Side-chain changes in a minibinder against an Enterococcus RidA family protein

The starting design is a 90-residue minibinder modeled with its second and third helices against a RidA family protein from Enterococcus. All structures and outcomes here are computed rather than measured, so every effect on binding is a prediction.

Target sequence: MKPFSSYRILGDSVHVSGQLPMNSKGEVDNTLSVYEQVIAELRQIEAVATELSVGKNQIIKTNVFITDLEKLSEVNKAYLDFFPEIRPARSAFGVTSLVGNVAVEIDAIIDLKKVKEES

Starting design: NPDAVRIEQLKGQLLQIINEVANPANHTPDKLQEMIRSLAQMIAALRAQEEQGGDPPEVQKARAELIEELKVEHKKVSELSDEAEEAAAQ

The predicted pose of the binder on its target:
């Protein structure tokens, strides 16, 4: 039994719990580089958006928790690769440690109200 | 089993949305957005049950089947919403 929900919805806002980098078997993989952990977690957030019939442009906010702020450049590269057009608002925080001894954890807010103009 | 009862209630709500969608008079942006919101909330409710665990296999199967039906209808309503928004923007 999980002590929290994977996501909760308030109106049109989907509040997604912190993601850890998962492999294809659904297991936490702390052997990935920071770049790879961010990509895996953003793909997991995108999967929630897709289930709710919206795309990555509807991910409007993320918080990034990272154990080594000197690797923030890898996070930035992953964000530019994953979000080539519209990017979420973002906060980044250095933390002492994360569950599963991972390097990065990311939570998100997804907007279910579709936006036709992306400019 | 309260999860089974909730699944049956959500099946009824899905049927209501399917019937509303069958009537083109309901294909306005505001009505379609409300259906999208309702469908998303139903999916989230079923995912919450799934995450709690503890249901017998027949309830787990019924839940999984309903989630898939909800996703199909959610995608259909979302596509109709895109079409309605495009028409309004002309």
């Amino acid at each position: 039994m999980k002590p929290f929900s994977s996501y909760r919805i308030l109106g049109d806002s989907v509040h997604v719990s912190g993601q850890l980098p998962m492999n294809s078997k659904g297991e936490v993989d702390n052997t990935l580089s920071v770049y790879e952990q961010v990509i895996a977690e953003l793909r997991q957030i995108e999967a929630v958006a897709t289930e709710l019939s919206v795309g990555k442009n509807q991910i409007i906010k993320t918080n990034v928790f990272i154990t080594d702020l000197e690797k923030l450049s890898e996070v930035n590269k992953a964000y530019l690769d994953f979000f080539p057009e519209i990017r979420p608002a973002r906060s980044a925080f250095g933390v002492t440690s994360l569950v599963g001894n991972v390097a990065v954890e990311i939570d998100a807010i997804i907007d279910l109200k579709k936006v036709k103009e992306e400019s | 089993n309260p999860d089974a009862v909730r699944i049956e209630q959500l099946k009824g709500q899905l049927l209501q949305i399917i019937n509303e969608v069958a009537n083109p008079a309901n294909h306005t942006p505001d009505k379609l957005q409300e259906m999208i919101r309702s469908l998303a909330q139903m999916i989230a409710a079923l995912r919450a049950q799934e995450e709690q665990g503890g249901d017998p296999p027949e309830v787990q199967k019924a839940r999984a089947e309903l989630i898939e039906e909800l996703k199909v209808e959610h995608k259909k309503v979302s596509e109709l919403s895109d079409e309605a928004e495009e028409a309004a923007a002309q």

On binder helix 2, Gln33 and Arg37 meet target Asp12, Ile43 and Ala44 rest against target Leu52, Tyr7 and Ile9, Arg47 pairs with target Glu51, and the binder's own Glu51 hydrogen-bonds to target Ser6. On helix 3, Lys71 and His74 face target residues 51 to 53, while Asp82 and Glu85 reach target Lys114 and Lys116. Each design is built from and compared with the reference, the best design so far.

D82E/E85L is predicted to bind better than the starting design. Binder position 82 keeps its salt bridge to target Lys114, while position 85 leaves target Lys116 to pack against Lys114 and Val115. Binder Gln33 and Ile36 also gain contacts with Lys114. Leucine may suit the hydrocarbon parts of this loop, though this design alone cannot separate the two changes. It becomes the reference.

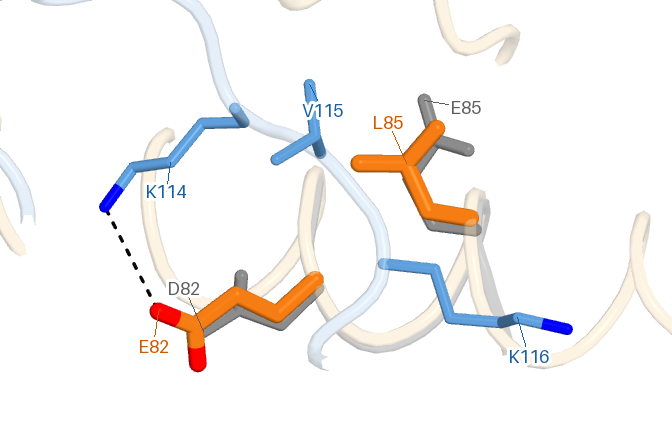
D82E/E85L beside target Lys114, Val115 and Lys116, with old side chains in gray, new ones in orange and target residues in blue. Here and below, any dashes link polar atoms that lie close in one sampled model; only those that persist from model to model count as bonds in the text.

R47K is strongly disfavored by the calculation. Arg47 on helix 2 forms a salt bridge with target Glu51, and the lysine design has no reliable placement on the target. Since the charge is preserved, arginine's reach and broad hydrogen-bonding group probably matter.

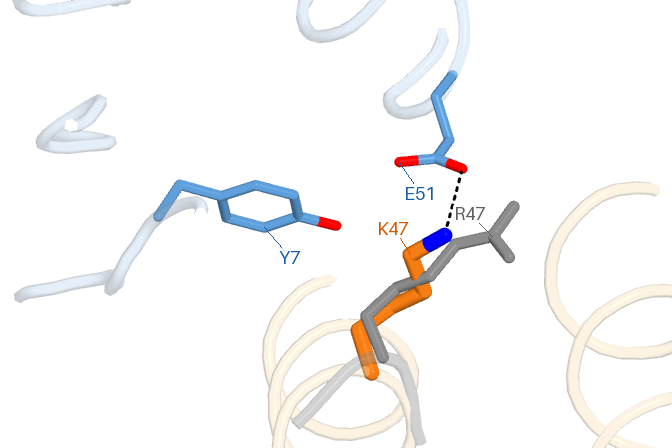
R47K with target Tyr7 and Glu51.

L85E is predicted to impair binding. The restored glutamate finds no lasting partner in place of target Lys114 and Val115, and binder Gln33 and Ile36 lose their Lys114 contacts. With Glu82 still present, this points to leucine as the source of the earlier gain.

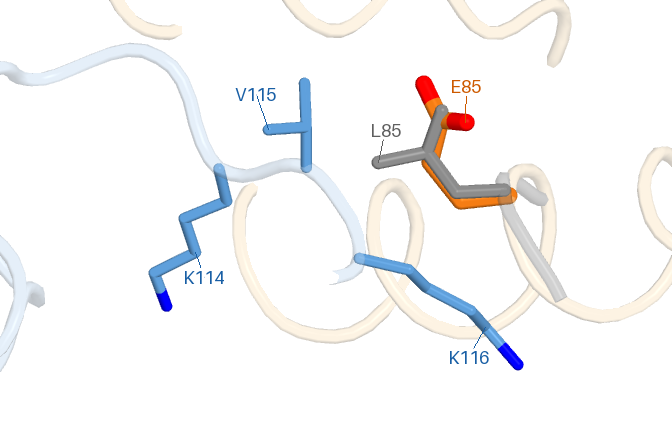
L85E with target Lys114, Val115 and Lys116.

S81A/L85E is inferior by the score. On helix 3, Ala81 gives up serine's contact with target Lys114, and Glu85 only grazes target Lys116. Binder Gln33 and Ile36 again release Lys114, and Gln33 also loses its hydrogen bond to target Asp12. L85E is unfavorable by itself, so the alanine's effect is unclear.

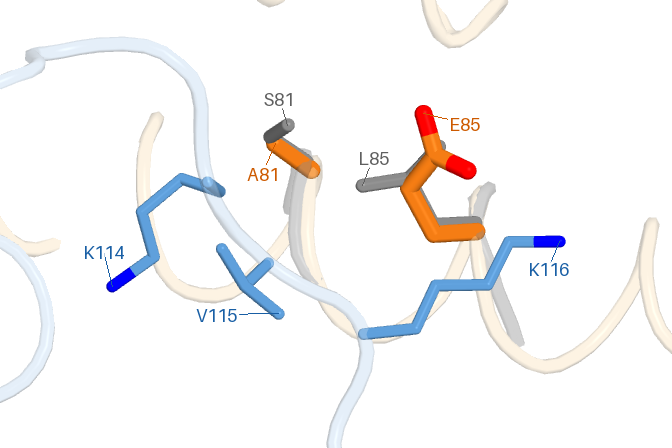
S81A/L85E with target Lys114, Val115 and Lys116.

A40K/E51Q is predicted to bind far worse, and the model cannot settle on a complex. In the reference, binder Ala40 sits just at the edge of contact with target Ile9, Leu52 and Leu112, and binder Glu51 engages target Lys2 and Ser6. A long, charged lysine may fit poorly among those hydrophobic residues, but either change could be responsible here.

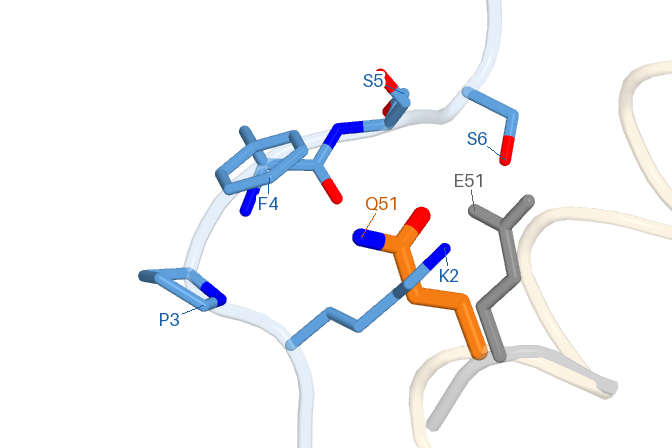
E51Q, laid onto the earlier design's pose, with target Lys2 through Ser6.

E82D is predicted to be harmless, with no clear gain. The shorter acid still pairs with target Lys114. Binder Ser78 adds a hydrogen bond to that lysine, while binder Glu51 stops packing against target Lys2. Either acid appears to serve, and the reference keeps Glu82.

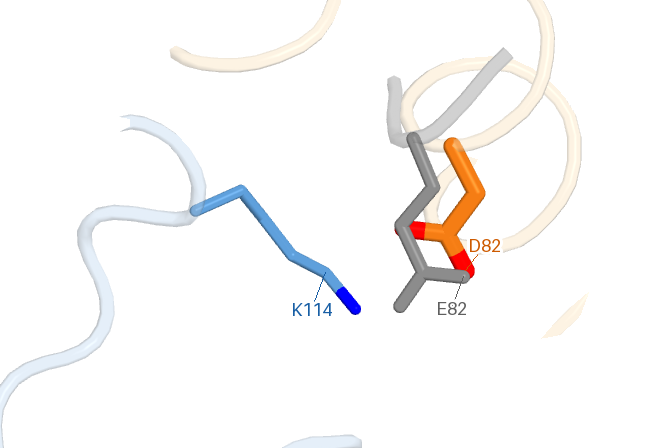
E82D with target Lys114.

H27N/Q52E leaves predicted binding about the same. Binder position 27 lies in a loop and has no sustained target contact as either residue. Position 52, on helix 2, only brushes target Met1 before and after. Their peripheral location probably explains the tolerance, and neither change is kept.

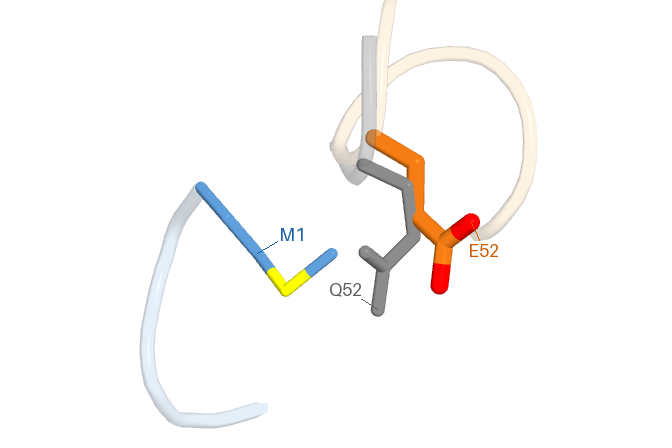
Q52E with target Met1.

R37Y is predicted to be very harmful. Arg37 on helix 2 lies against target Gly11 and Asp12 and forms a salt bridge with the latter, whereas the tyrosine design yields no dependable binding arrangement. A rigid, neutral ring cannot replace that charge pair and may also crowd the target loop.

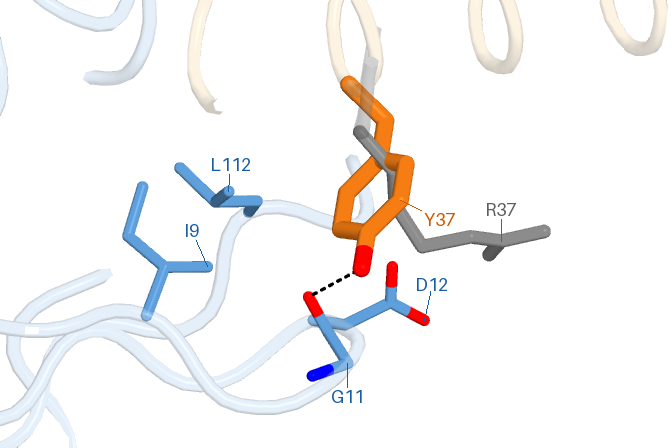
R37Y with target Ile9, Gly11, Asp12 and Leu112.

With H74Y, the design is predicted to bind worse. Like histidine, tyrosine at this helix 3 position packs against target Leu52 and Ser53, but it exchanges the hydrogen bond to Ser53 for one to the Leu52 backbone. These similar contacts do not explain the loss, although the larger ring may fit awkwardly.

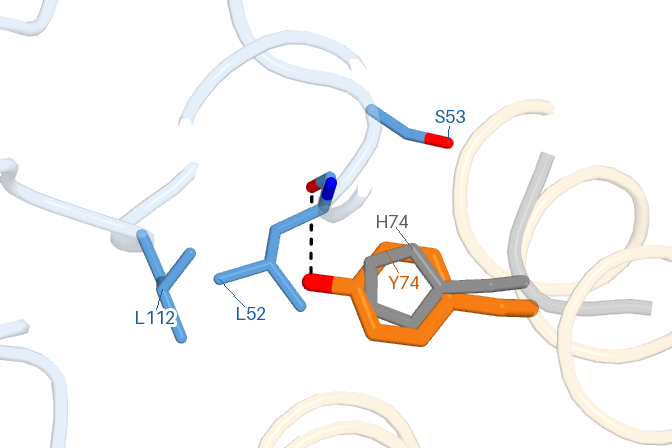
H74Y with target Leu52, Ser53 and Leu112.

The calculation heavily disfavors I43W/K71L. In the reference, binder Ile43 packs against target Glu51 and Leu52, and binder Lys71 lies against the same glutamate. The new design cannot be placed with confidence. Tryptophan could be too bulky, and leucine removes a positive charge near an acid, but their effects cannot be separated.

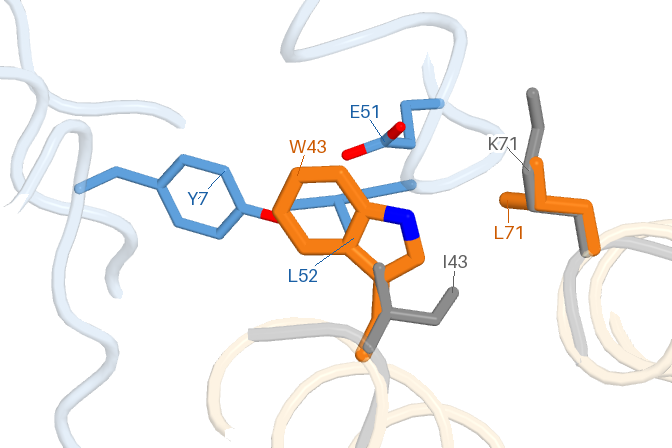
I43W/K71L, laid onto the earlier design's pose, with target Tyr7, Glu51 and Leu52.

E51D is roughly neutral by the score. The binder's aspartate keeps the hydrogen bonds to target Ser6 and adds a salt bridge and a backbone hydrogen bond with target Lys2. Binder Arg47 also gains packing against target Tyr7. These additions bring no clear predicted benefit, and the reference is unchanged.

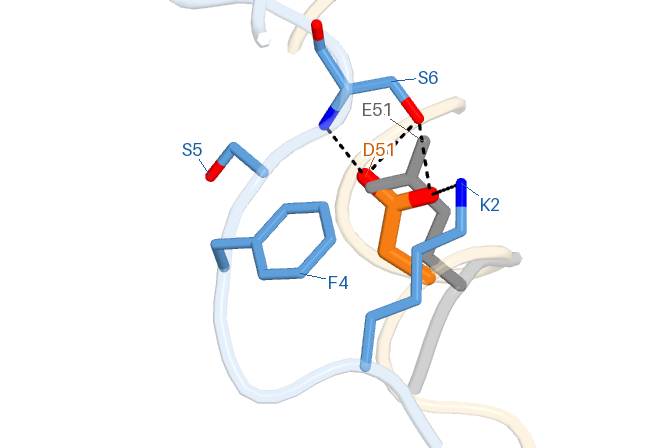
E51D with target Lys2, Phe4, Ser5 and Ser6.

H74L is predicted to bind far better. Leucine keeps the packing against target Leu52 and Ser53 and gives up histidine's hydrogen bond. Taken with the tyrosine result, this suggests that a compact, nonpolar side chain suits the surface beside Leu52 better than a ring with a polar group. This design becomes the reference, carrying D82E/H74L/E85L.

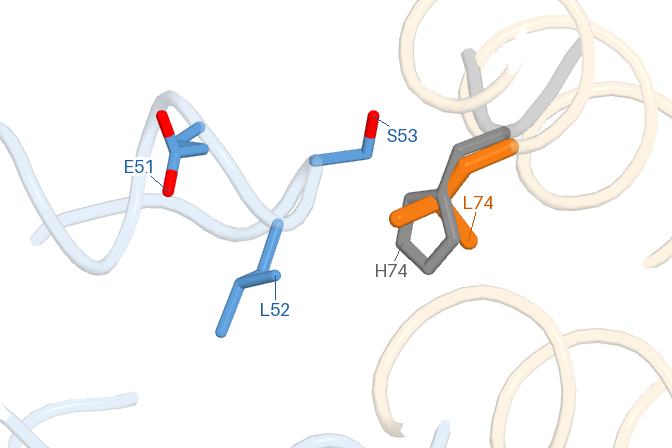
H74L with target Glu51, Leu52 and Ser53.

E51Q makes little difference to predicted binding and is not kept. Binder Glu51 in the new reference has a salt bridge and a backbone hydrogen bond with target Lys2. Glutamine loses both but retains the hydrogen bonds to target Ser6, so the charge seems dispensable. This casts suspicion on Lys40 in A40K/E51Q, although that design had a different reference.

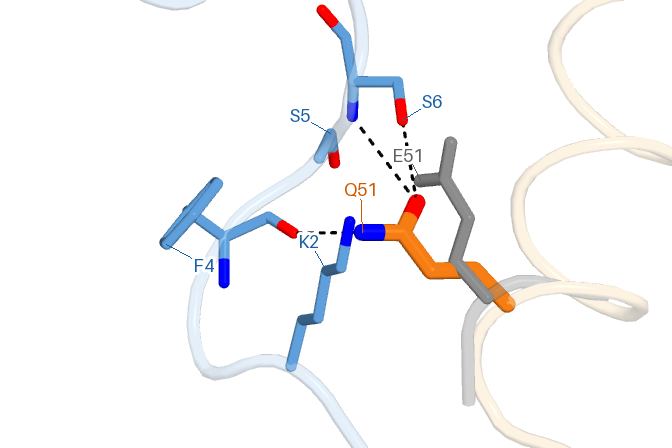
E51Q with target Lys2, Phe4, Ser5 and Ser6.

K71R is neither favored nor disfavored by the calculation. Arginine on helix 3 rests against target Glu51 much as lysine does. Both are long and positively charged, which may make them interchangeable beside this acid. Lys71 stays in the reference.

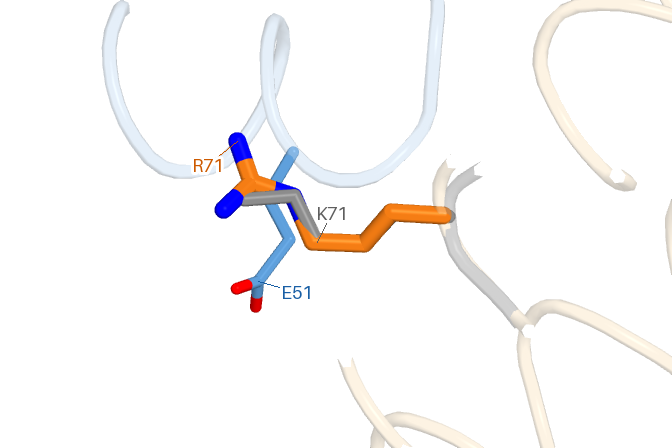
K71R with target Glu51.

For E82M, predicted binding is essentially level with the reference. Methionine replaces the salt bridge to target Lys114 with packing against the same residue, perhaps compensating through the lysine's hydrocarbon stem. An acid therefore seems optional at binder position 82, though Glu82 is retained.

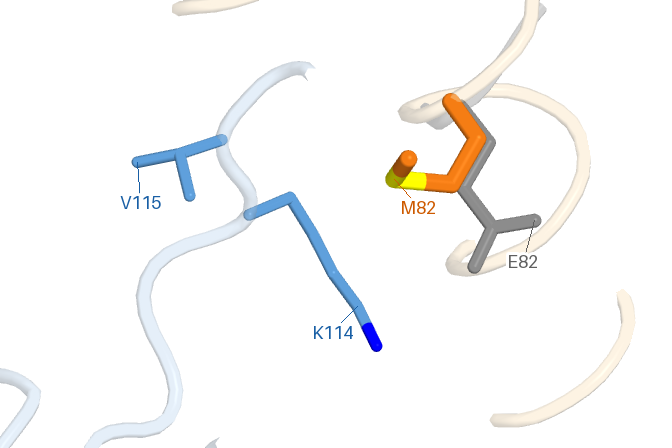
E82M with target Lys114 and Val115.

Q33R/E82A is predicted to be harmful. Binder Arg33 still touches target Lys113 but loses glutamine's hydrogen bonds to target Asp12 and the backbone of Leu112 and Lys114. Ala82 makes no consistent contact. Elsewhere, binder Ile36 loses its packing with target Lys114, Arg37 its packing with Gly11, and Glu51 its salt bridge to Lys2. The broken glutamine network is a plausible cause, but neither change is tested alone.

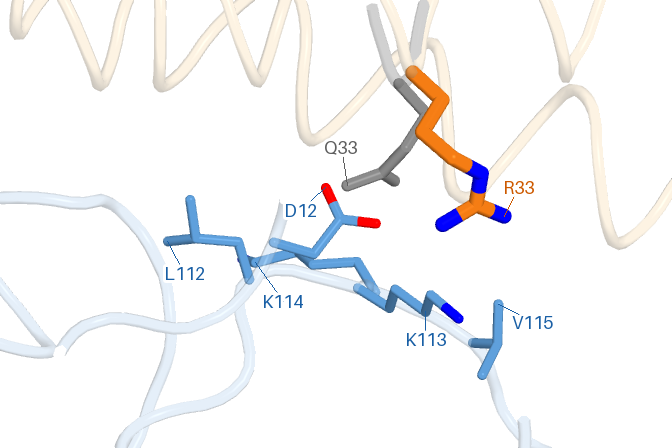
Q33R with target Asp12 and Leu112 through Val115.

The best design overall carries D82E/H74L/E85L. It is predicted to bind far better than the starting design, and its interface is modeled with confidence.

Final design: NPDAVRIEQLKGQLLQIINEVANPANHTPDKLQEMIRSLAQMIAALRAQEEQGGDPPEVQKARAELIEELKVELKKVSELSEEALEAAAQ

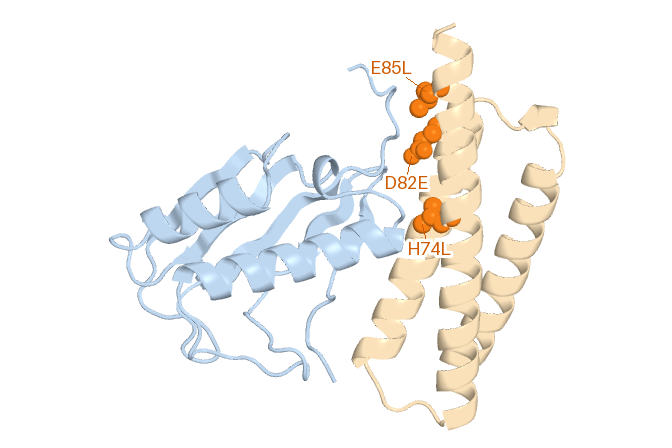
The final complex, with the target in pale blue, the binder in pale orange and side chains that differ from the start as orange spheres.

Against this target, the predictions favor specific charge pairs on binder helix 2 and nonpolar packing on helix 3. Arginine is preferred at binder position 37, facing target Asp12, and at 47, facing target Glu51. Leucine is preferred at 74, against target Leu52 and Ser53, and at 85, against target Lys114 and Val115. Evidence from paired changes also suggests keeping the hydrogen-bonding Gln33, the small Ala40 and the moderately sized Ile43.

Other binder positions allow more choice in the models. Position 51 accepts glutamate, aspartate or glutamine, each hydrogen-bonding to target Ser6. Position 71 takes lysine or arginine, and 82 takes either acid or methionine. The calculations argue against tyrosine at 37 or 74, lysine at 47 and glutamate at 85, and more tentatively against large side chains at 40 and 43.